User: The target is immunity protein 50 from Selenomonas ruminantium.
Target sequence: MKKDIRREYNWYNYCHKNIFIENLYGHDIPALDDVDIEYMDIKLSPNKEMVSSVQFVIRLRALPDNMPAKWRISNVNCLKIKLDVIEVDCVNIKSAATGRSAIDVYTDENNIVLRVSGAITGIIKCPLEYKQTLEDGTQLVDDKCFAITEIKGIHED
Starting binder: MDEFIEKVLEELREKAREIAKKMPKYADIARDVDNLVEMYHVFKDIGMTKEDVKSRIRFIRRKVKPDSEEGKIFRKLLKKYINKL
Everything discussed here, structures and outcomes alike, is computed by a model, and no experiment has tested it. The first step makes four substitutions: D to T at position 28, R to K at position 58, R to F at position 62 and R to L at position 75. On helix 2, D28 forms a salt bridge with the target's K43. On helix 3, R62 packs on target I86 and Y130, pairs with target E87 and D142, and hydrogen-bonds to the backbone of target K144. R58 and R75 make only slight contact. What happens?

Expert: The result ranks lower, so the starting design stays the template. T28 still packs on K43, while F62 packs on the target's Y130, Q132, L140 and D142. Both uncharged residues give up salt bridges, a likely cost, though the four changes can't be separated.

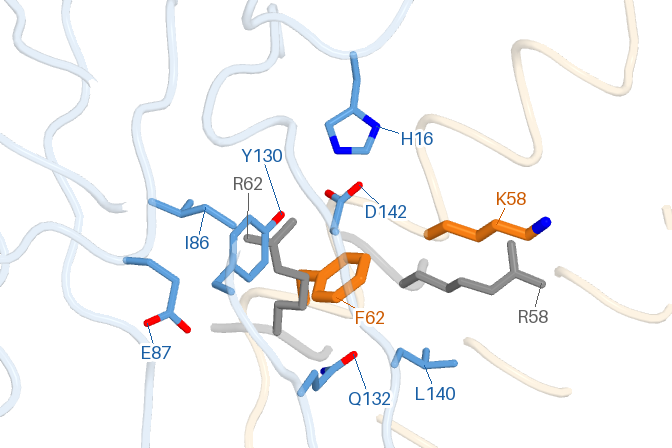
R to F at position 62 and R to K at position 58, with the old side chains in gray, the new ones in orange and target H16, I86, E87, Y130, Q132, L140 and D142 in blue. Dashes in these pictures mark polar contacts in a single prediction; the discussion ignores those that don't recur across predictions.

User: Next come I to F at position 46, S to F at position 55 and S to T at position 68. I46, on helix 2, packs on target F20, and its backbone bonds to target N23. S55, on helix 3, hydrogen-bonds to target H16, and S68, in a loop, packs on target K48.

Expert: This one ranks higher, and all three substitutions enter the template. F46 keeps the backbone bond and spreads over the target's N23, L24, N66, M67 and P68. F55 packs on H16 and A147, and T68 stays on K48. Larger aromatic side chains probably cover more of the target here, but the three share the credit.

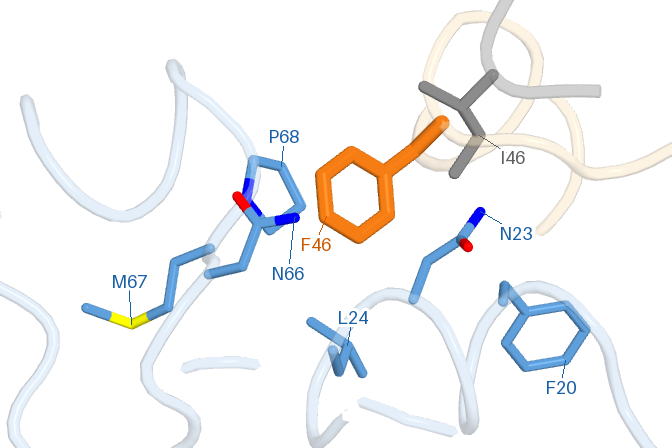
I to F at position 46, beside target F20, N23, L24, N66, M67 and P68.

User: From that template, take I to L at position 29, R to Q at position 56 and Y to H at position 81. I29 (helix 2) packs on target M50. R56 (helix 3) bonds to target N18 and to the backbone of I148, and packs on F20. Y81 (helix 4) has no steady contact.

Expert: Predicted affinity is higher, and the template takes on all three. L29 still packs on M50, Q56 keeps only the bond to I148's backbone, and H81 touches nothing steadily. These contacts don't explain the gain.

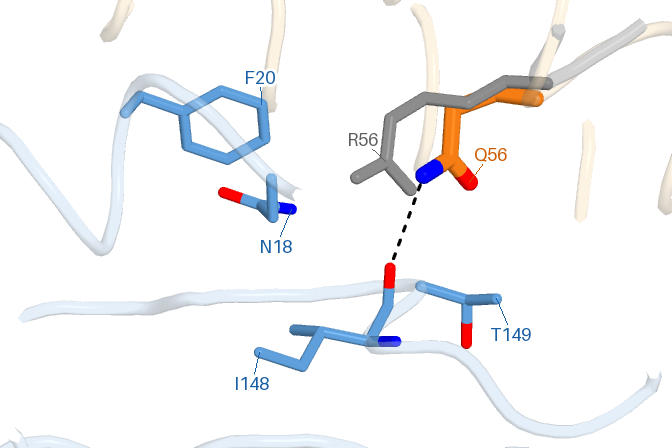
R to Q at position 56, with target N18, F20, I148 and T149.

User: What about F to Q at position 43, M to V at position 48 and R to Q at position 62? On helix 2, F43 packs on target F20, L24, P68, W71 and I151. M48, in the loop after it, packs on F20. R62 packs on I86 and Y130, pairs with E87 and bonds to K144's backbone.

Expert: The design is predicted to bind far more weakly, and the template is unchanged. The whole binder shifts in its pose. Q43 packs on target F20 and L24 and bonds to N23 and F20's backbone; V48 still meets F20; Q62 now sits against Q132. Neutral Q62 can't replace the salt bridge with E87, but the shift prevents blaming any single change.

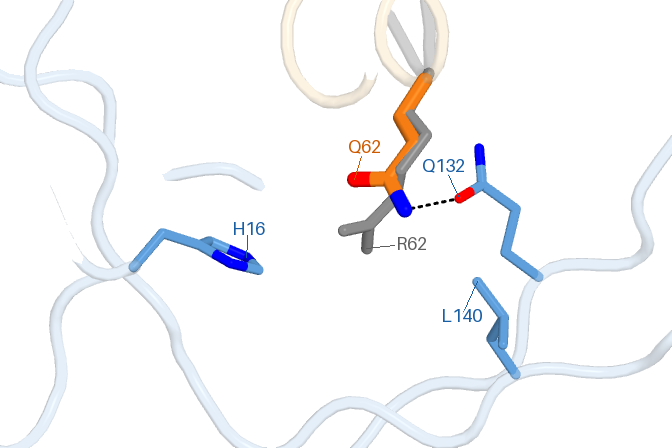
R to Q at position 62, the old binder laid onto the new pose, with target H16, Q132 and L140.

User: Now K to R at position 25, F to E at position 55 and R to E at position 62. K25, in a loop, packs on and pairs with target E49. F55 packs on target H16, D143 and A147, and R62 is as before.

Expert: By the score this is far inferior, so the template stands. R25 keeps its E49 contacts, E55 loses steady contact, and E62 bonds to target Q132 but lies close to D142. Negative charge probably suits this acidic stretch of the target poorly.

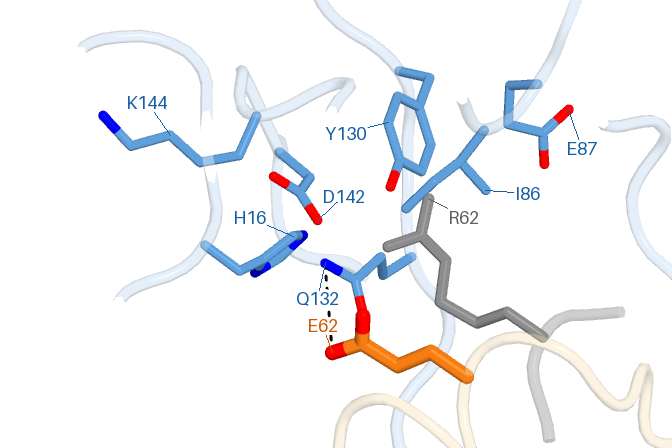
R to E at position 62, with target H16, I86, E87, Y130, Q132, D142 and K144.

User: The next step combines V to M at position 42, F to W at position 43 and R to L at position 58. V42, on helix 2, packs on target W71; F43 is in its five-residue pocket; R58, on helix 3, now pairs with target D143.

Expert: It ranks far lower, and none of it is kept. M42 leaves W71 for K152. W43 loses P68 but gains a bond to I151's backbone. L58 touches nothing steadily, and having no charge to offer D143 may be part of the cost.

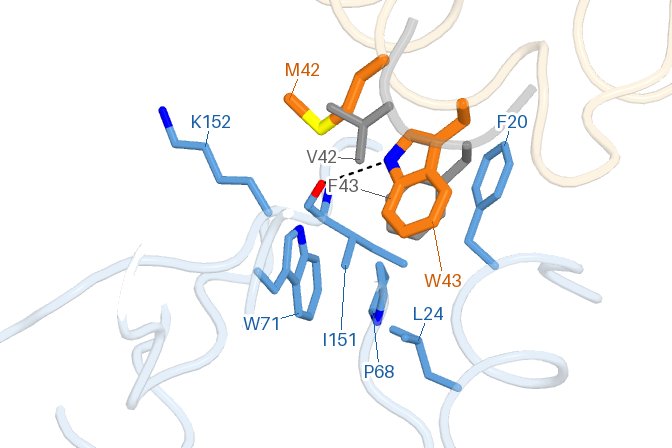
F to W at position 43 and V to M at position 42, with target F20, L24, P68, W71, I151 and K152.

User: Try D to Q at position 28, V to W at position 42 and K to Q at position 65. D28 pairs with target K43, though target D41 is close. K65, in a loop, bonds to N47's backbone, packs on K48, E49, M50 and V51, and shares a backbone-to-backbone bond with E49.

Expert: Predicted binding is sharply reduced; the template remains. Q28 only packs on K43, W42 packs on target K70 and W71, and Q65 loses N47 and V51 while keeping the backbone bond. Replacing two charged side chains with neutral ones is a plausible cause.

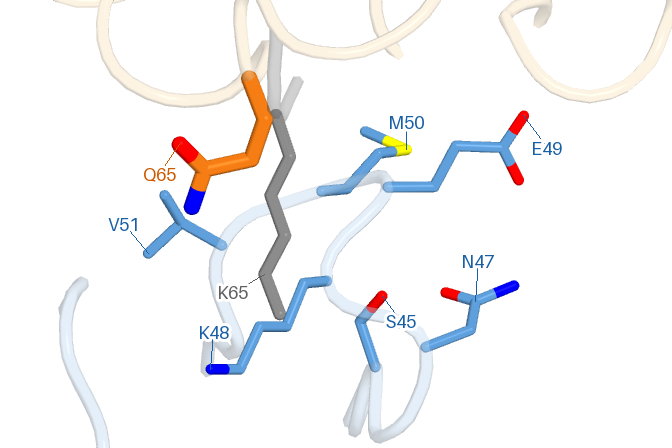
K to Q at position 65, with target S45, N47, K48, E49, M50 and V51.

User: Then K to R at position 25, F to L at position 46 and F to L at position 59. F59, on helix 3, packs on target D84, I86, C145, A147 and T149. F46 covers N23, L24, N66, M67 and P68, and K25 pairs with E49.

Expert: Far lower again, with no change to the template. R25 keeps its salt bridge, but L46 packs only on target N23 and L59 only on H16. The smaller side chains probably leave too much of the target uncovered.

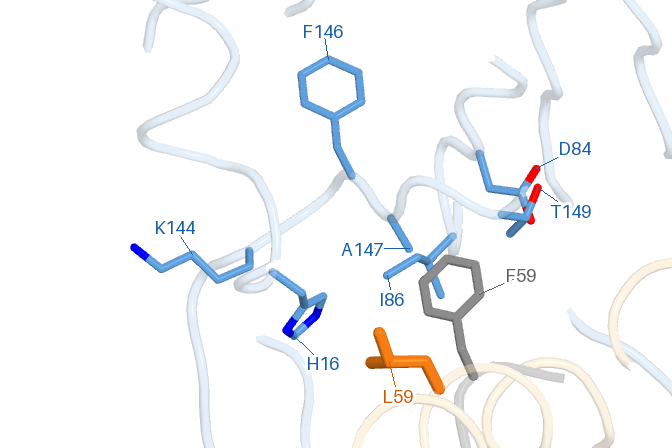
F to L at position 59, with target H16, D84, I86, K144, F146, A147 and T149.

User: F to L at position 46 returns, this time with F to S at position 55 and K to R at position 65. The template's F46, F55 and K65 contacts are those already described.

Expert: The prediction is much weaker binding, and the template holds. L46 packs on target F20 and keeps its backbone bond to N23, and S55 hydrogen-bonds to H16. R65 retains K65's contacts and adds a bond to M50's backbone, so the loss of two aromatic rings looks the likelier problem.

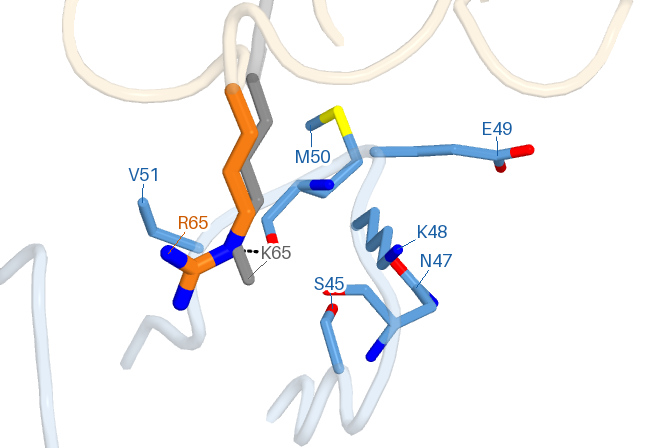
K to R at position 65, with target S45, N47, K48, E49, M50 and V51.

User: Four substitutions follow: M to F at position 39, F to M at position 43, F to Y at position 55 and Q to E at position 56. M39, on helix 2, packs on target F20, T149 and E150; Q56 bonds to I148's backbone.

Expert: This ranks far below the template, which is retained. F39 packs on E150 and I151, M43 holds only F20, Y55 loses A147, and E56 barely makes contact. Lost packing around position 43 may matter most, but the step doesn't isolate it.

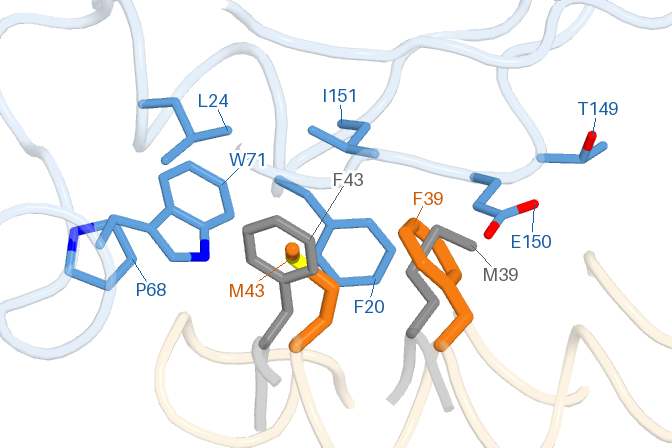
F to M at position 43 and M to F at position 39, with target F20, L24, P68, W71, T149, E150 and I151.

User: And D to S at position 52, F to N at position 55 and R to M at position 58? D52, on helix 3, packs on target F20, F55 on H16, D143 and A147, and R58 pairs with D143.

Expert: Predicted affinity is much lower, so nothing carries over. S52 packs on target I19, while N55 and M58 find no steady contact. N55 lacks the ring and M58 lacks the charge, which likely weakens this side.

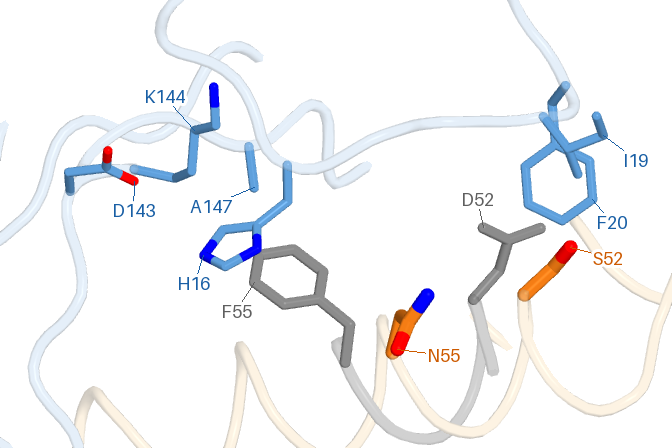
F to N at position 55 and D to S at position 52, with target H16, I19, F20, D143, K144 and A147.

User: Consider Y to F at position 26, V to T at position 42, F to Q at position 43 and M to V at position 48. Y26, in a loop, packs on target M50, V42 on W71, F43 on its five neighbors and M48 on F20.

Expert: This is superior by the score, and all four join the template. F26 packs on target E49 and M50, T42 on P68 and W71, and V48 on I19 and F20. Q43 packs on F20 and L24 and bonds to N23 and F20's backbone. Those polar bonds may repay its lost packing. Q43 and V48 also appeared in the step that shifted the pose, so their value seems to depend on their company.

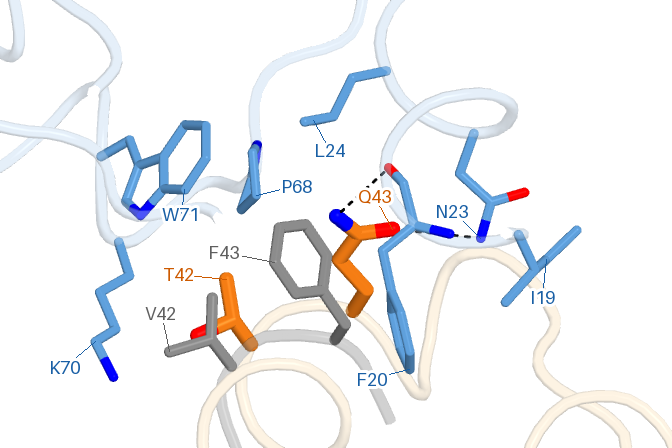
F to Q at position 43 and V to T at position 42, with target I19, F20, N23, L24, P68, K70 and W71.

User: On this template, E to A at position 18, R to Q at position 62 and K to Y at position 79. E18 (helix 1) and K79 (helix 4) have no steady contact. R62 packs on target I86 and Y130 and bonds to K144's backbone.

Expert: Predicted binding is essentially unchanged, and the template stays. Q62 loses I86 but keeps its other contacts, Y79 packs on target L134 and E135, and A18 touches nothing. Small losses and gains may cancel.

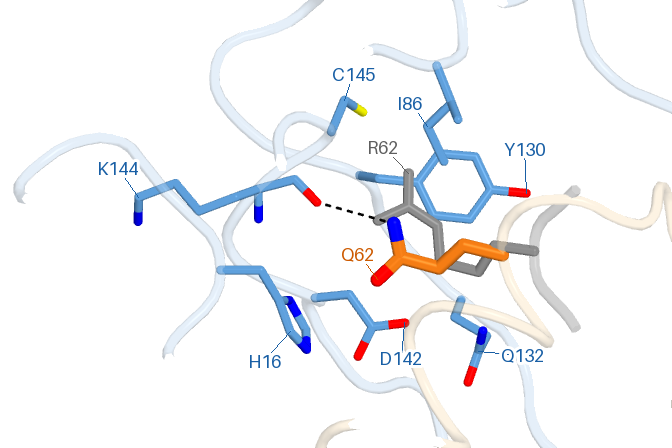
R to Q at position 62, with target H16, I86, Y130, Q132, D142, K144 and C145.

User: Next, N to D at position 35, F to S at position 55 and Q to L at position 56. N35, on helix 2, bonds to and packs on target E150. F55 packs on H16 and K17, with a backbone bond to H16. Q56 has only faint contacts.

Expert: About level with the template, which is kept. D35 pairs with target K82 but sits near the like-charged E150. S55 keeps the backbone bond and adds a side-chain bond to H16, and L56 packs on F20. The new contacts may offset the lost ring.

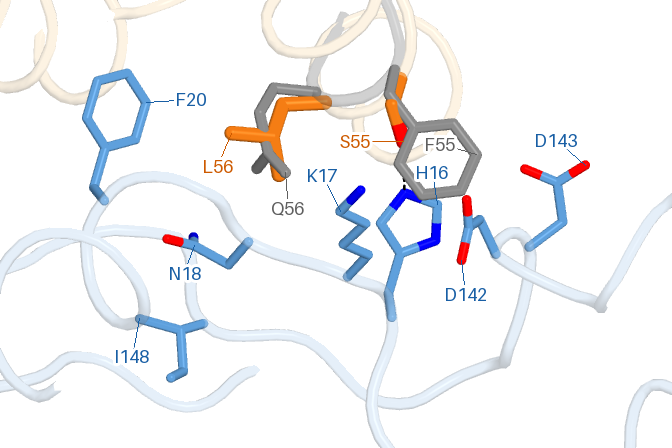
F to S at position 55 and Q to L at position 56, with target H16, K17, N18, F20, D142, D143 and I148.

User: How do Q to M at position 43, F to I at position 46 and F to S at position 55 fare? Q43 bonds to target N23 and F20's backbone; F46 packs on N23, N66, M67 and P68.

Expert: The trio ranks far lower, leaving the template as it is. M43 packs on target F20, L24 and I151 but loses both hydrogen bonds. I46 gives up M67 and P68, and S55 again bonds to H16. Losing the polar bonds and the ring at 46 probably hurts.

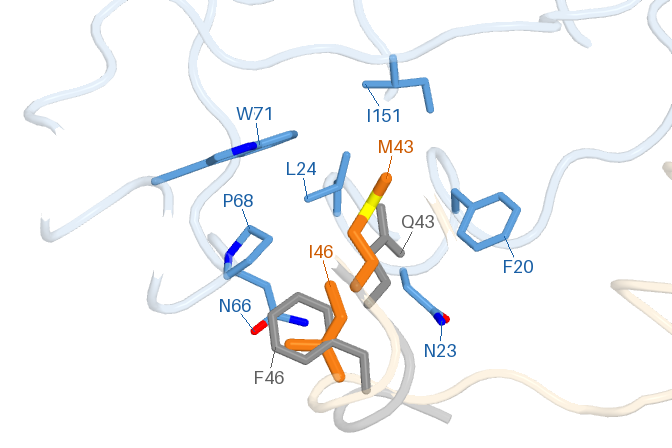
F to I at position 46 and Q to M at position 43, with target F20, N23, L24, N66, P68, W71 and I151.

User: Now F to I at position 26, M to Q at position 39, V to T at position 48 and D to W at position 52. F26 packs on target E49 and M50, M39 on F20, E150 and I151, V48 on I19 and F20, and D52 on I19.

Expert: It is predicted to bind far more weakly, and the template survives. Q39 bonds to I151's backbone but leaves F20, T48 has no steady contact, and I26 and W52 barely reach the target. More polar side chains at 39 and 48 probably suit greasy F20 less well.

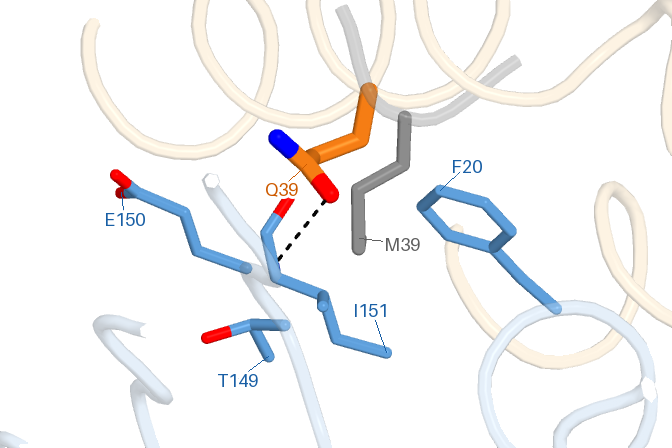
M to Q at position 39, with target F20, T149, E150 and I151.

User: Then N to D at position 35, F to Y at position 46, G to Y at position 47 and G to L at position 71. G47, in the loop, bonds through its backbone to target N23, and G71, on helix 4, barely meets E49. N35 and F46 are as before.

Expert: Much inferior by the score; the template is not replaced. Y46 loses M67 packing but bonds to the backbones of target N66 and M67. Y47 keeps its backbone bond, D35 pairs with K82 near E150, and L71 packs on E49. These contacts don't account for the drop.

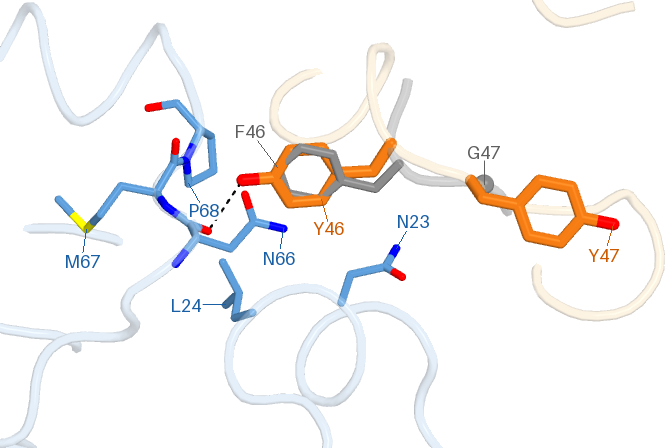
F to Y at position 46 and G to Y at position 47, with target N23, L24, N66, M67 and P68.

User: And L to I at position 29, T to Y at position 42 and D to F at position 52? L29 packs on target M50, T42 on P68 and W71, and D52 on I19.

Expert: This ranks far lower, and the template is unchanged. I29 still packs on M50 and F52 moves to N18. Y42 bonds to W71 but otherwise shifts to K152 and G153. Its bulk may fit poorly, since the binder's N35 and L36 also lose their contacts with E150 and F20.

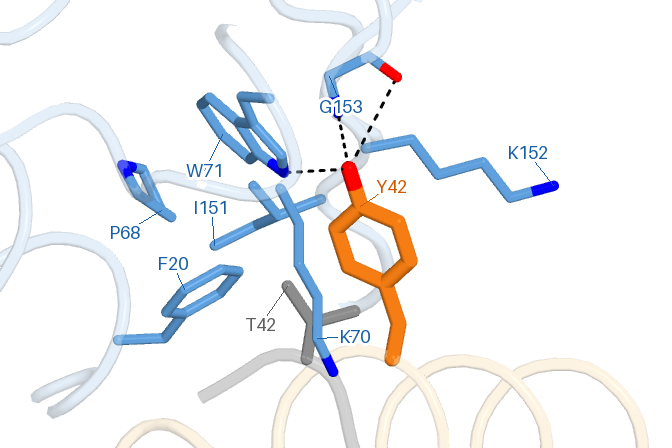
T to Y at position 42, with target F20, P68, K70, W71, I151, K152 and G153.

User: Which design is best overall?

Expert: The one that gained F26, T42, Q43 and V48, on top of L29, F46, F55, Q56, T68 and H81. It is predicted to be far superior to the start.
Best design: MDEFIEKVLEELREKAREIAKKMPKFADLARDVDNLVEMYHTQKDFGVTKEDVKFQIRFIRRKVKPDTEEGKIFRKLLKKHINKL

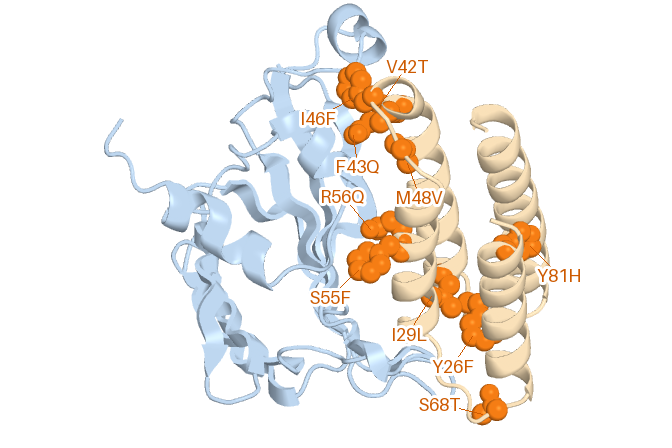
The whole complex, target pale blue and binder pale orange, with the side chains that differ from the start as orange spheres.

User: What does this target want from a binder?

Expert: The predictions favor a helix 2 that covers target F20, N23, P68 and W71. Position 46 favors F; L, I and Y appear only in losing steps. Position 42 favors something small, V or T, over M, W or Y. Position 43 does best as Q beside T42 and V48, though Q also sits in one failed step. M39 and V48 supply greasy contact with F20.

On helix 3, F59 covers I86 and A147, and its one replacement, L, loses in company. Position 55 favors F, but S once breaks even. Near target E87, D142 and D143, positive charge at 58 and 62 looks safest: E and F at 62 fall in losing steps, while Q once holds level. At the other edge, D28 suits K43, and K25 and K65 suit E49.

Avoid negative charge near the acidic stretch, bulk at 42 and shrinking the ring at 46. Most of these substitutions were made in groups, so each lesson is a lean, not a proof.